# A minibinder against a Streptomycetaceae DUF6415 protein

The starting design was a 66-residue minibinder set against a mostly helical face of its target, a DUF6415 family natural product biosynthesis protein from Streptomycetaceae.

Target: MNAESPPDRMPVPVLGVGGERAIAETVEAVLGERRAAYPRHEETEELVLTLRGHLMRLIPEVEALACAQPKDDLCRILALAAIAEARRKLRGDTGTGLASAVRHAEQLARACRALLLHHKRLTA

Starting binder: MNKAFLEAALRLLKMLAKAKTPEEKKKVAEALKILYQMYQDGEVENVDLDIVNMISKVIKKYDKKQ

A model of the two together, with the target as the first chain:
């Protein structure tokens, strides 16, 4: 099964090697050592939209993997807690101004990073 | 208050208390450590500090035994 199957064919898992890399690259752009010290507001809002898209694809996939496990599975318990937090962050907005947008992008990036870790744990 | 974090924490602590083998205890303690890391990394907000302190003490106890 190739996880990178085209989106207009059959439903397939969204997260594959290419999908994980794309999400990790966006997370690195926001949280990494080489992140812009003074990001532009428009670029930050574009990152927010990208991160929201990543979460919208990650959450259902991680939730499906978690819920396939028994209710007392440790990885399931941890993943569902992280998913609840990610959903709360998705319900938030960018706010006004650059500082608020950067803070929101960072919150979303941390949620993406967390869900990537939970995905790895659930598929190991 | 972060209800999901609290529920996960209480569930893991209960599982730790019921674990019968050192291997089972180690696995649950590691899950508690991951949950604590979610708090430390800023991934969760509005967390009850009493539950965080309890988790921290439990993790410390099992790190010394391992």
């Amino acid at each position: 099964m190739n996880a990178e199957s085209p989106p207009d064919r059959m439903p397939v898992p969204v997260l594959g090697v290419g999908g994980e890399r794309a999400i990790a690259e966006t997370v690195e752009a926001v949280l990494g050592e080489r992140r812009a010290a003074y990001p532009r507001h428009e670029e930050t809002e574009e990152l927010v939209l990208t991160l929201r898209g990543h979460l919208m694809r990650l959450i259902p996939e991680v939730e499906a993997l978690a819920c396939a496990q028994p209710k007392d599975d440790l990885c399931r318990i941890l993943a569902l807690a992280a998913i609840a937090e990610a959903r709360r962050k998705l319900r938030g907005d960018t706010g006004t101004g650059l500082a608020s947008a950067v803070r929101h992008a960072e919150q979303l990036a941390r949620a993406c990073r967390a869900l990537l870790l939970h995905h790895k744990r659930l598929t190991a | 208050m972060n209800k999901a974090f609290l529920e996960a924490a209480l569930r893991l602590l209960k599982m730790l208390a019921k674990a019968k083998t050192p291997e089972e205890k180690k696995k649950v303690a590691e899950a508690l450590k991951i949950l604590y890391q979610m708090y430390q990394d800023g991934e969760v907000e509005n967390v009850d500090l009493d539950i965080v302190n309890m988790i921290s003490k439990v993790i410390k106890k099992y790190d010394k035994k391992q």

The binder's first two helices covered the target's L74, I77 and L78, while the loop after helix 2 lay near the target's E85, K89, Q107 and R110. All structures and binding outcomes here were computed rather than measured.

## Helices 1 and 2

The first replacement was A8→G, at a helix 1 alanine that grazed the target's I77 and A81. Carrying it, the binder was predicted to be far weaker than the starting design. No reliable pose emerged, perhaps because glycine removed a small packing surface and loosened the helix.

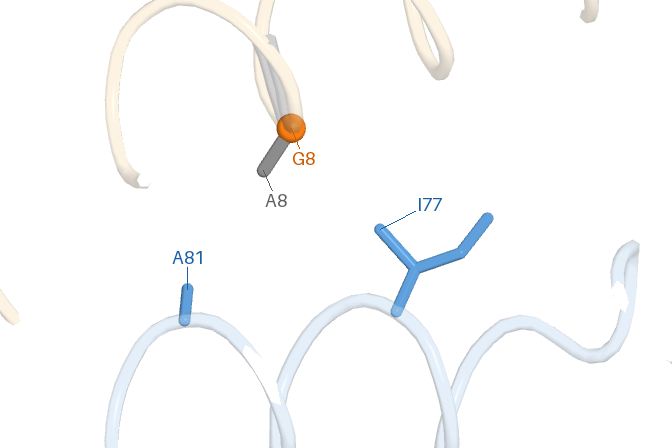
A8→G beside the target's I77 and A81, with the old side chain gray, the new one orange and target residues blue. Each close-up shows one of several predicted models, with close polar atoms joined by dashes; the text goes by what most predictions agree on, which may be fewer bonds.

E24→K reversed the charge of a helix 2 residue with no steady target contact. With this variant, binding was expected to increase, and it became the running best. The lysine made no steady contact either, so the contacts did not explain the gain.

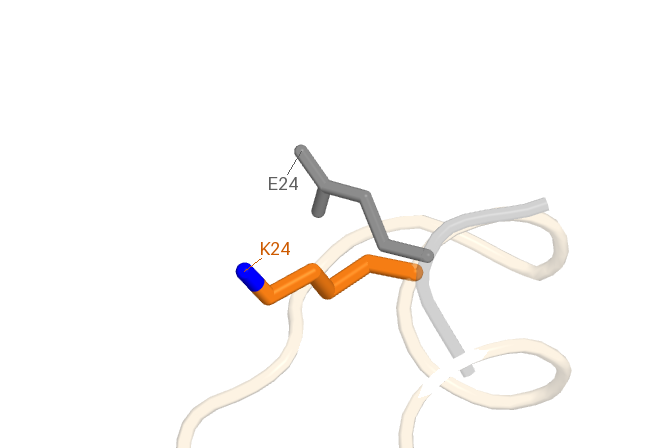
E24→K, with no target residue close enough to be drawn.

I34→T replaced a helix 2 isoleucine that rested against the target's L78 and R121. The model suggested that this left affinity lower than the running best's. Threonine kept L78 but lost R121, probably being too short and polar to cover both.

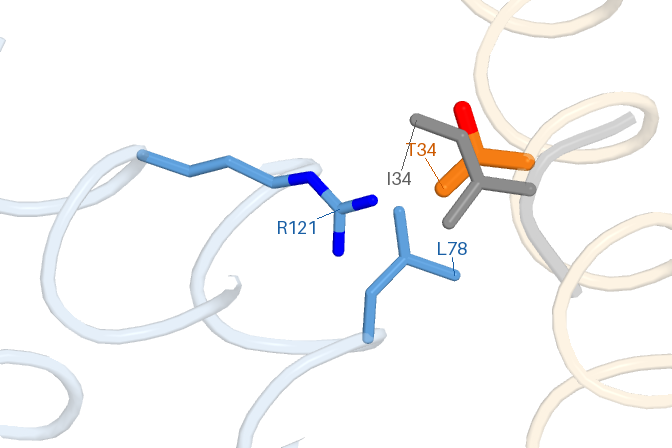
I34→T with the target's L78 and R121.

## The loop after helix 2

E45→R changed a glutamate that formed a salt bridge with the target's R88 and a hydrogen bond with its Q107. The resulting binder was predicted to be weaker than the running best. Arginine only brushed those residues, and the likely cost was trading an attraction to R88 for a like charge.

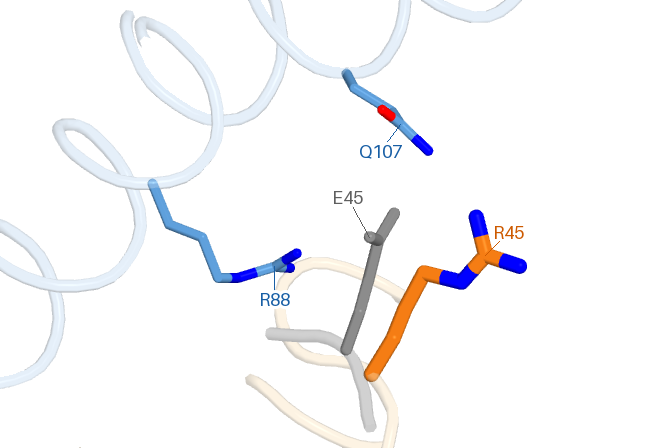
E45→R with the target's R88 and Q107.

## The start of helix 1

A4→R replaced an alanine in light contact with the target's A81 and A84. Binding was expected to fall far below the running best. Arginine did pack against A84, so the contacts offered little explanation, although a long, charged side chain may have fitted poorly against such small, nonpolar neighbors.

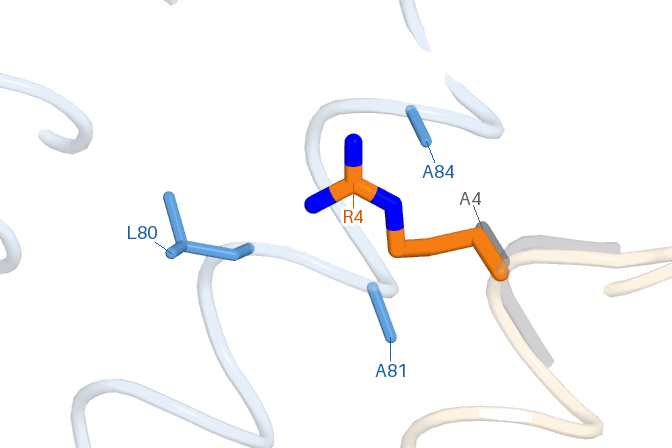
A4→R with the target's L80, A81 and A84.

A8→L enlarged the alanine that skimmed the target's I77 and A81. The model put affinity lower than before. Leucine packed on I77, but the binder's R11 lost its hydrogen bond to the target's K71 backbone, L12 lost I77, and V28 lost L74. The extra bulk seemed to wedge the helices away from the target.

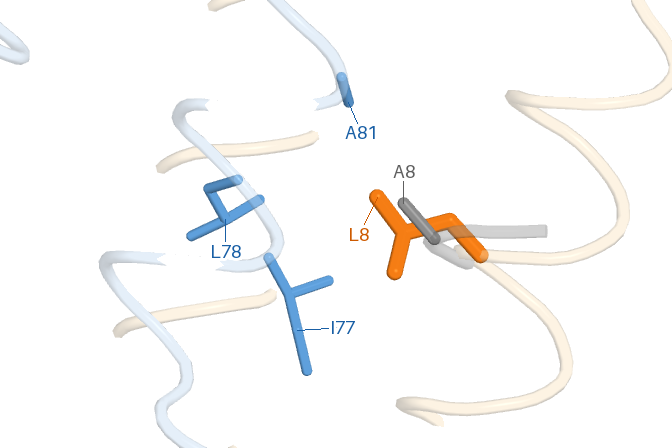
A8→L with the target's I77, L78 and A81.

## The end of helix 2

D41→N neutralized an aspartate with a backbone hydrogen bond to the target's R110. Carrying it, the binder was predicted to be stronger, and it became the running best, with E24→K retained. The backbone bond moved to the target's R113, which also gained a salt bridge with the binder's E43. The benefit plausibly came from repositioning the adjoining loop.

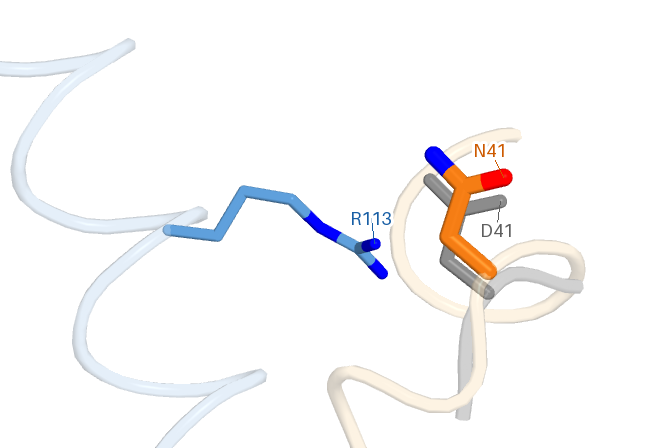
D41→N with the target's R113.

M38→F replaced a methionine lying against the target's A82. Binding was expected to decrease relative to the running best. The ring kept A82 and reached the target's H118, but the binder's E43 came off A114, suggesting that a rigid aromatic displaced the loop where flexible methionine had fitted.

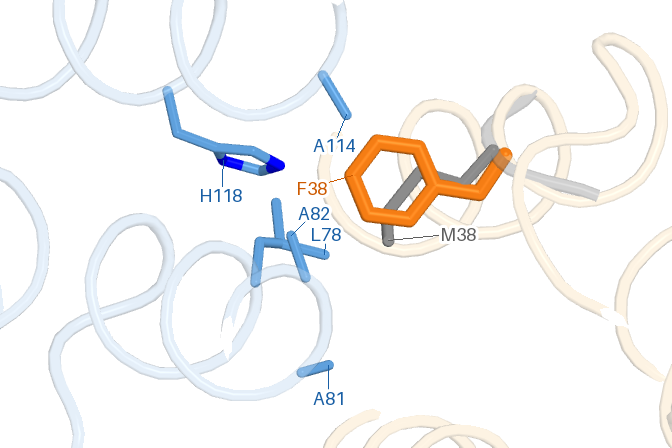
M38→F with the target's L78, A81, A82, A114 and H118.

## The middle of helix 1

R11→H shortened an arginine that hydrogen-bonded to the target's K71 backbone and leaned on I77. The model suggested lower affinity. Histidine kept I77 and bonded to the target's D72 instead, while the binder's M15 lost I77 and V28 lost L74. Arginine's reach had probably helped keep these nonpolar residues seated.

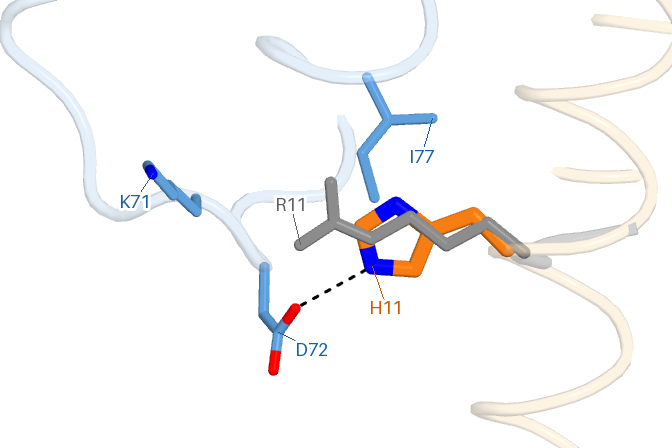
R11→H with the target's K71, D72 and I77.

## The loop after helix 2

E45→K replaced the glutamate that, in this running best, paired with the target's R88 and both hydrogen-bonded to and packed on Q107. It also made a backbone hydrogen bond to the target's E85, despite their like charges. This binder was predicted to be far weaker. Lysine merely grazed E85 and R88, apparently unable to sustain the acid's polar network.

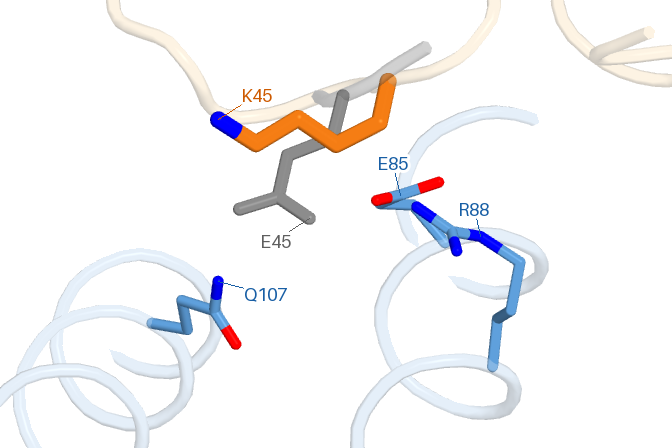
E45→K with the target's E85, R88 and Q107.

G42→K added a side chain where glycine had only skirted the target's K89, Q107 and R110. Binding was expected to increase, and the replacement joined E24→K and D41→N in the running best. Lysine lay along R110, where packing by its hydrocarbon stem may have outweighed the repulsion between the charges.

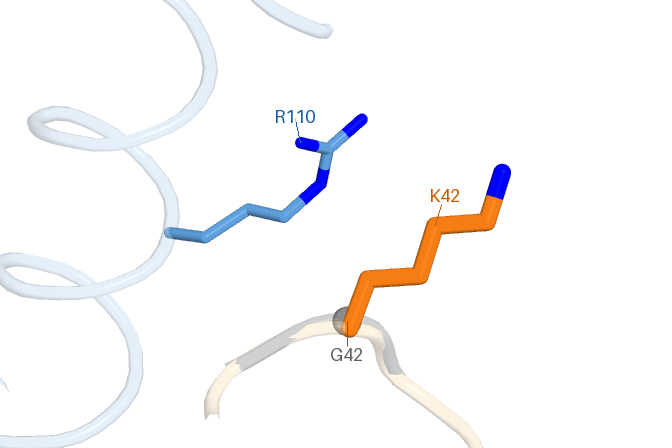
G42→K with the target's R110.

## The start of helix 1

A8→P altered the alanine just touching the target's I77 and A81. The model left affinity about where it was, and the running best stood. Proline packed on A81, and the binder's A4 settled against the target's A84 and E85. Meanwhile, the binder's M38 lost A82, E43 lost A114, and E45 lost its backbone bond to E85. Taken with glycine and leucine, this suggested that position 8 suited a compact side chain.

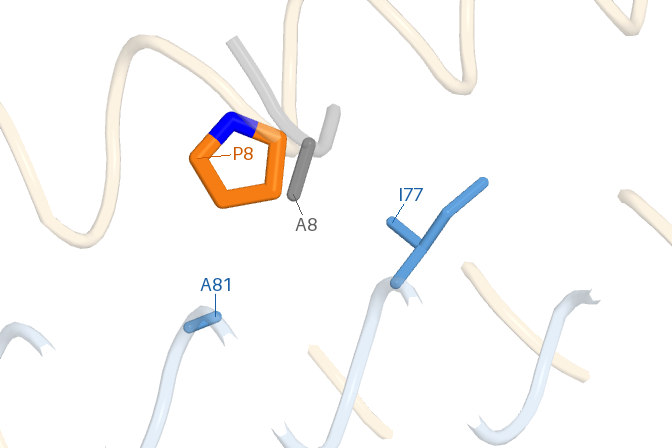
A8→P with the target's I77 and A81.

## The loop after helix 2

E45→R was tried on the newer running best, where the glutamate hydrogen-bonded to the target's Q107 and, through the backbone, to its like-charged E85. The binder was predicted to be far weaker. Arginine formed a salt bridge with E85 but lost both earlier bonds and sat near the target's positive R88, while the binder's K42 shifted away from R110's charge. Across these variants, keeping Q107 and suiting R88 appeared to matter more than complementing E85.

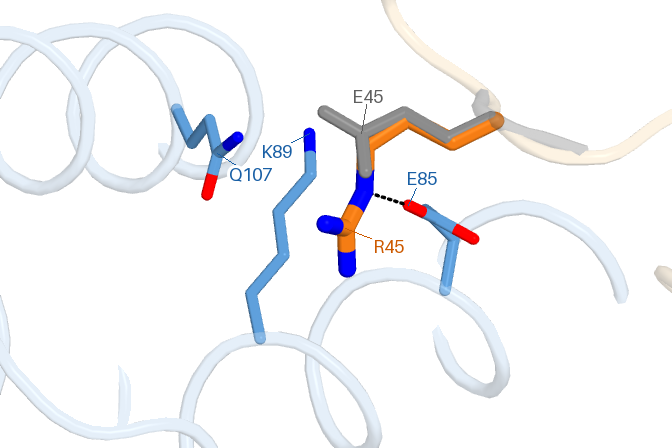
E45→R with the target's E85, K89 and Q107.

## The helices over the target's L74 and L78

M15→K replaced a helix 1 methionine spread across the target's D72, L74 and I77. Binding was expected to drop sharply relative to the running best. Lysine kept L74 and gained a salt bridge to D72 and a hydrogen bond to its backbone, but lost I77. The polar gains probably could not repay putting a charge in a greasy patch.

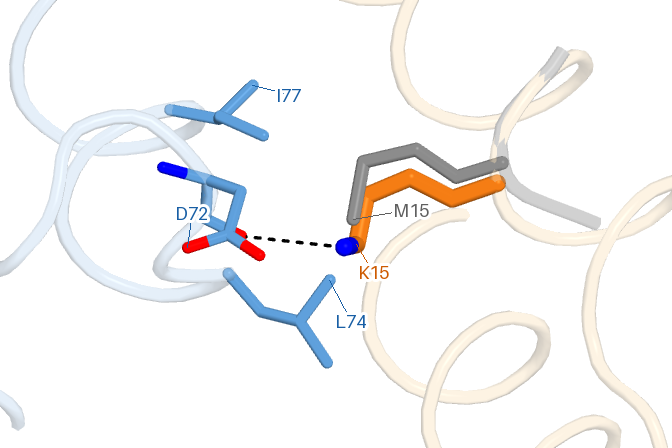
M15→K with the target's D72, L74 and I77.

K27→Q removed the charge from a helix 2 lysine at the fringe of the target's L74. Modelled affinity stayed roughly level, and the replacement was not kept. Glutamine touched L74 just as lightly, consistent with a peripheral position.

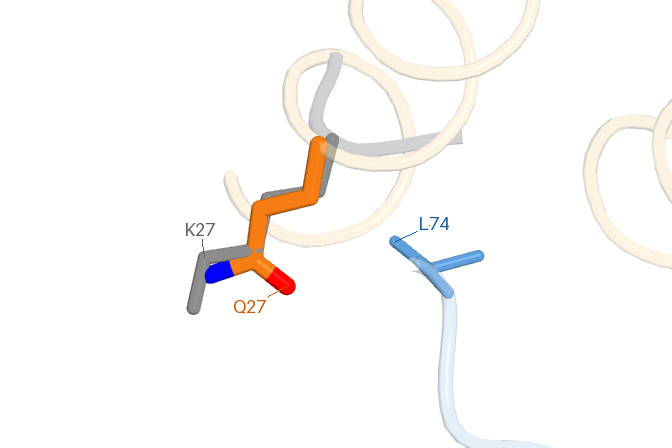
K27→Q with the target's L74.

I34→Y put an aromatic in place of the isoleucine against the target's L78 and R121. Carrying it, the binder was predicted to be far weaker than the running best. Tyrosine packed on the target's L78, L117 and H118 and hydrogen-bonded to H118, but lost R121. The binder's E43 also left A114, and K42 shifted away from R110's charge. Like threonine, tyrosine gave up R121, and its bulk may also have disturbed the loop.

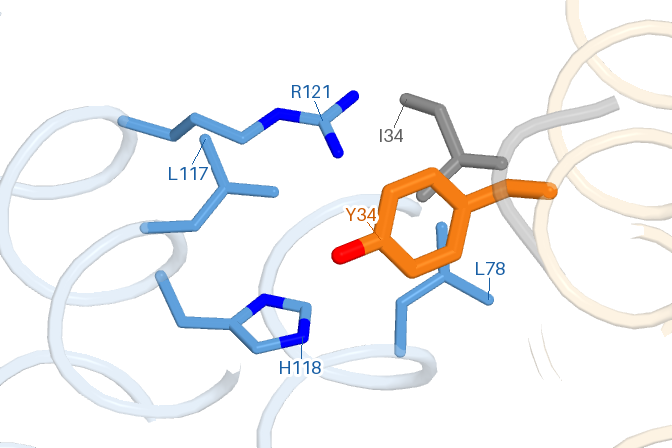
I34→Y with the target's L78, L117, H118 and R121.

## What the target wanted

The best design carried E24→K, D41→N and G42→K. It was predicted to bind far better than the start, with a confidently modelled interface.

Final binder: MNKAFLEAALRLLKMLAKAKTPEKKKKVAEALKILYQMYQNKEVENVDLDIVNMISKVIKKYDKKQ

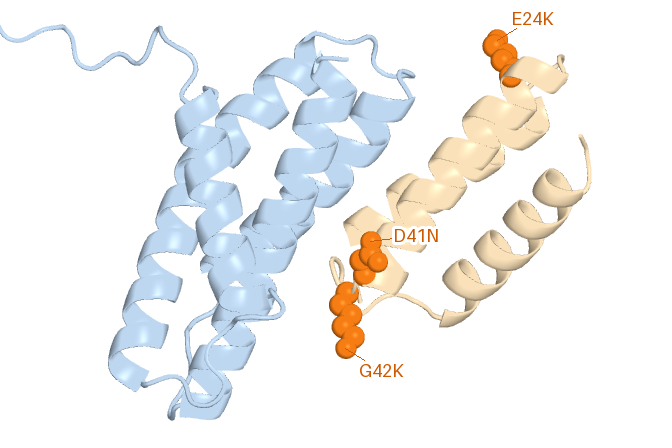
The final complex, with the target pale blue, the binder pale orange and side chains that differ from the start as orange spheres.

The predictions favored nonpolar cover for the target's L74, I77 and L78, supplied by the binder's L12, M15, V28, A31, I34 and L35, with flexible M38 against A82. They preferred a long arginine at binder position 11 to reach the target's K71 backbone, and compact side chains at 4 and 8. Around the loop, they favored neutral asparagine at 41, lysine at 42 lying along the target's R110, and glutamate at 45 bonded to its Q107. Lysine at 24 helped for reasons the contacts left unclear.

They disfavored glycine or leucine at 8, arginine at 4, lysine at 15, threonine at 34, aromatics at 34 or 38, and positive charge at 45. A new contact was generally a poor trade when it unseated existing ones.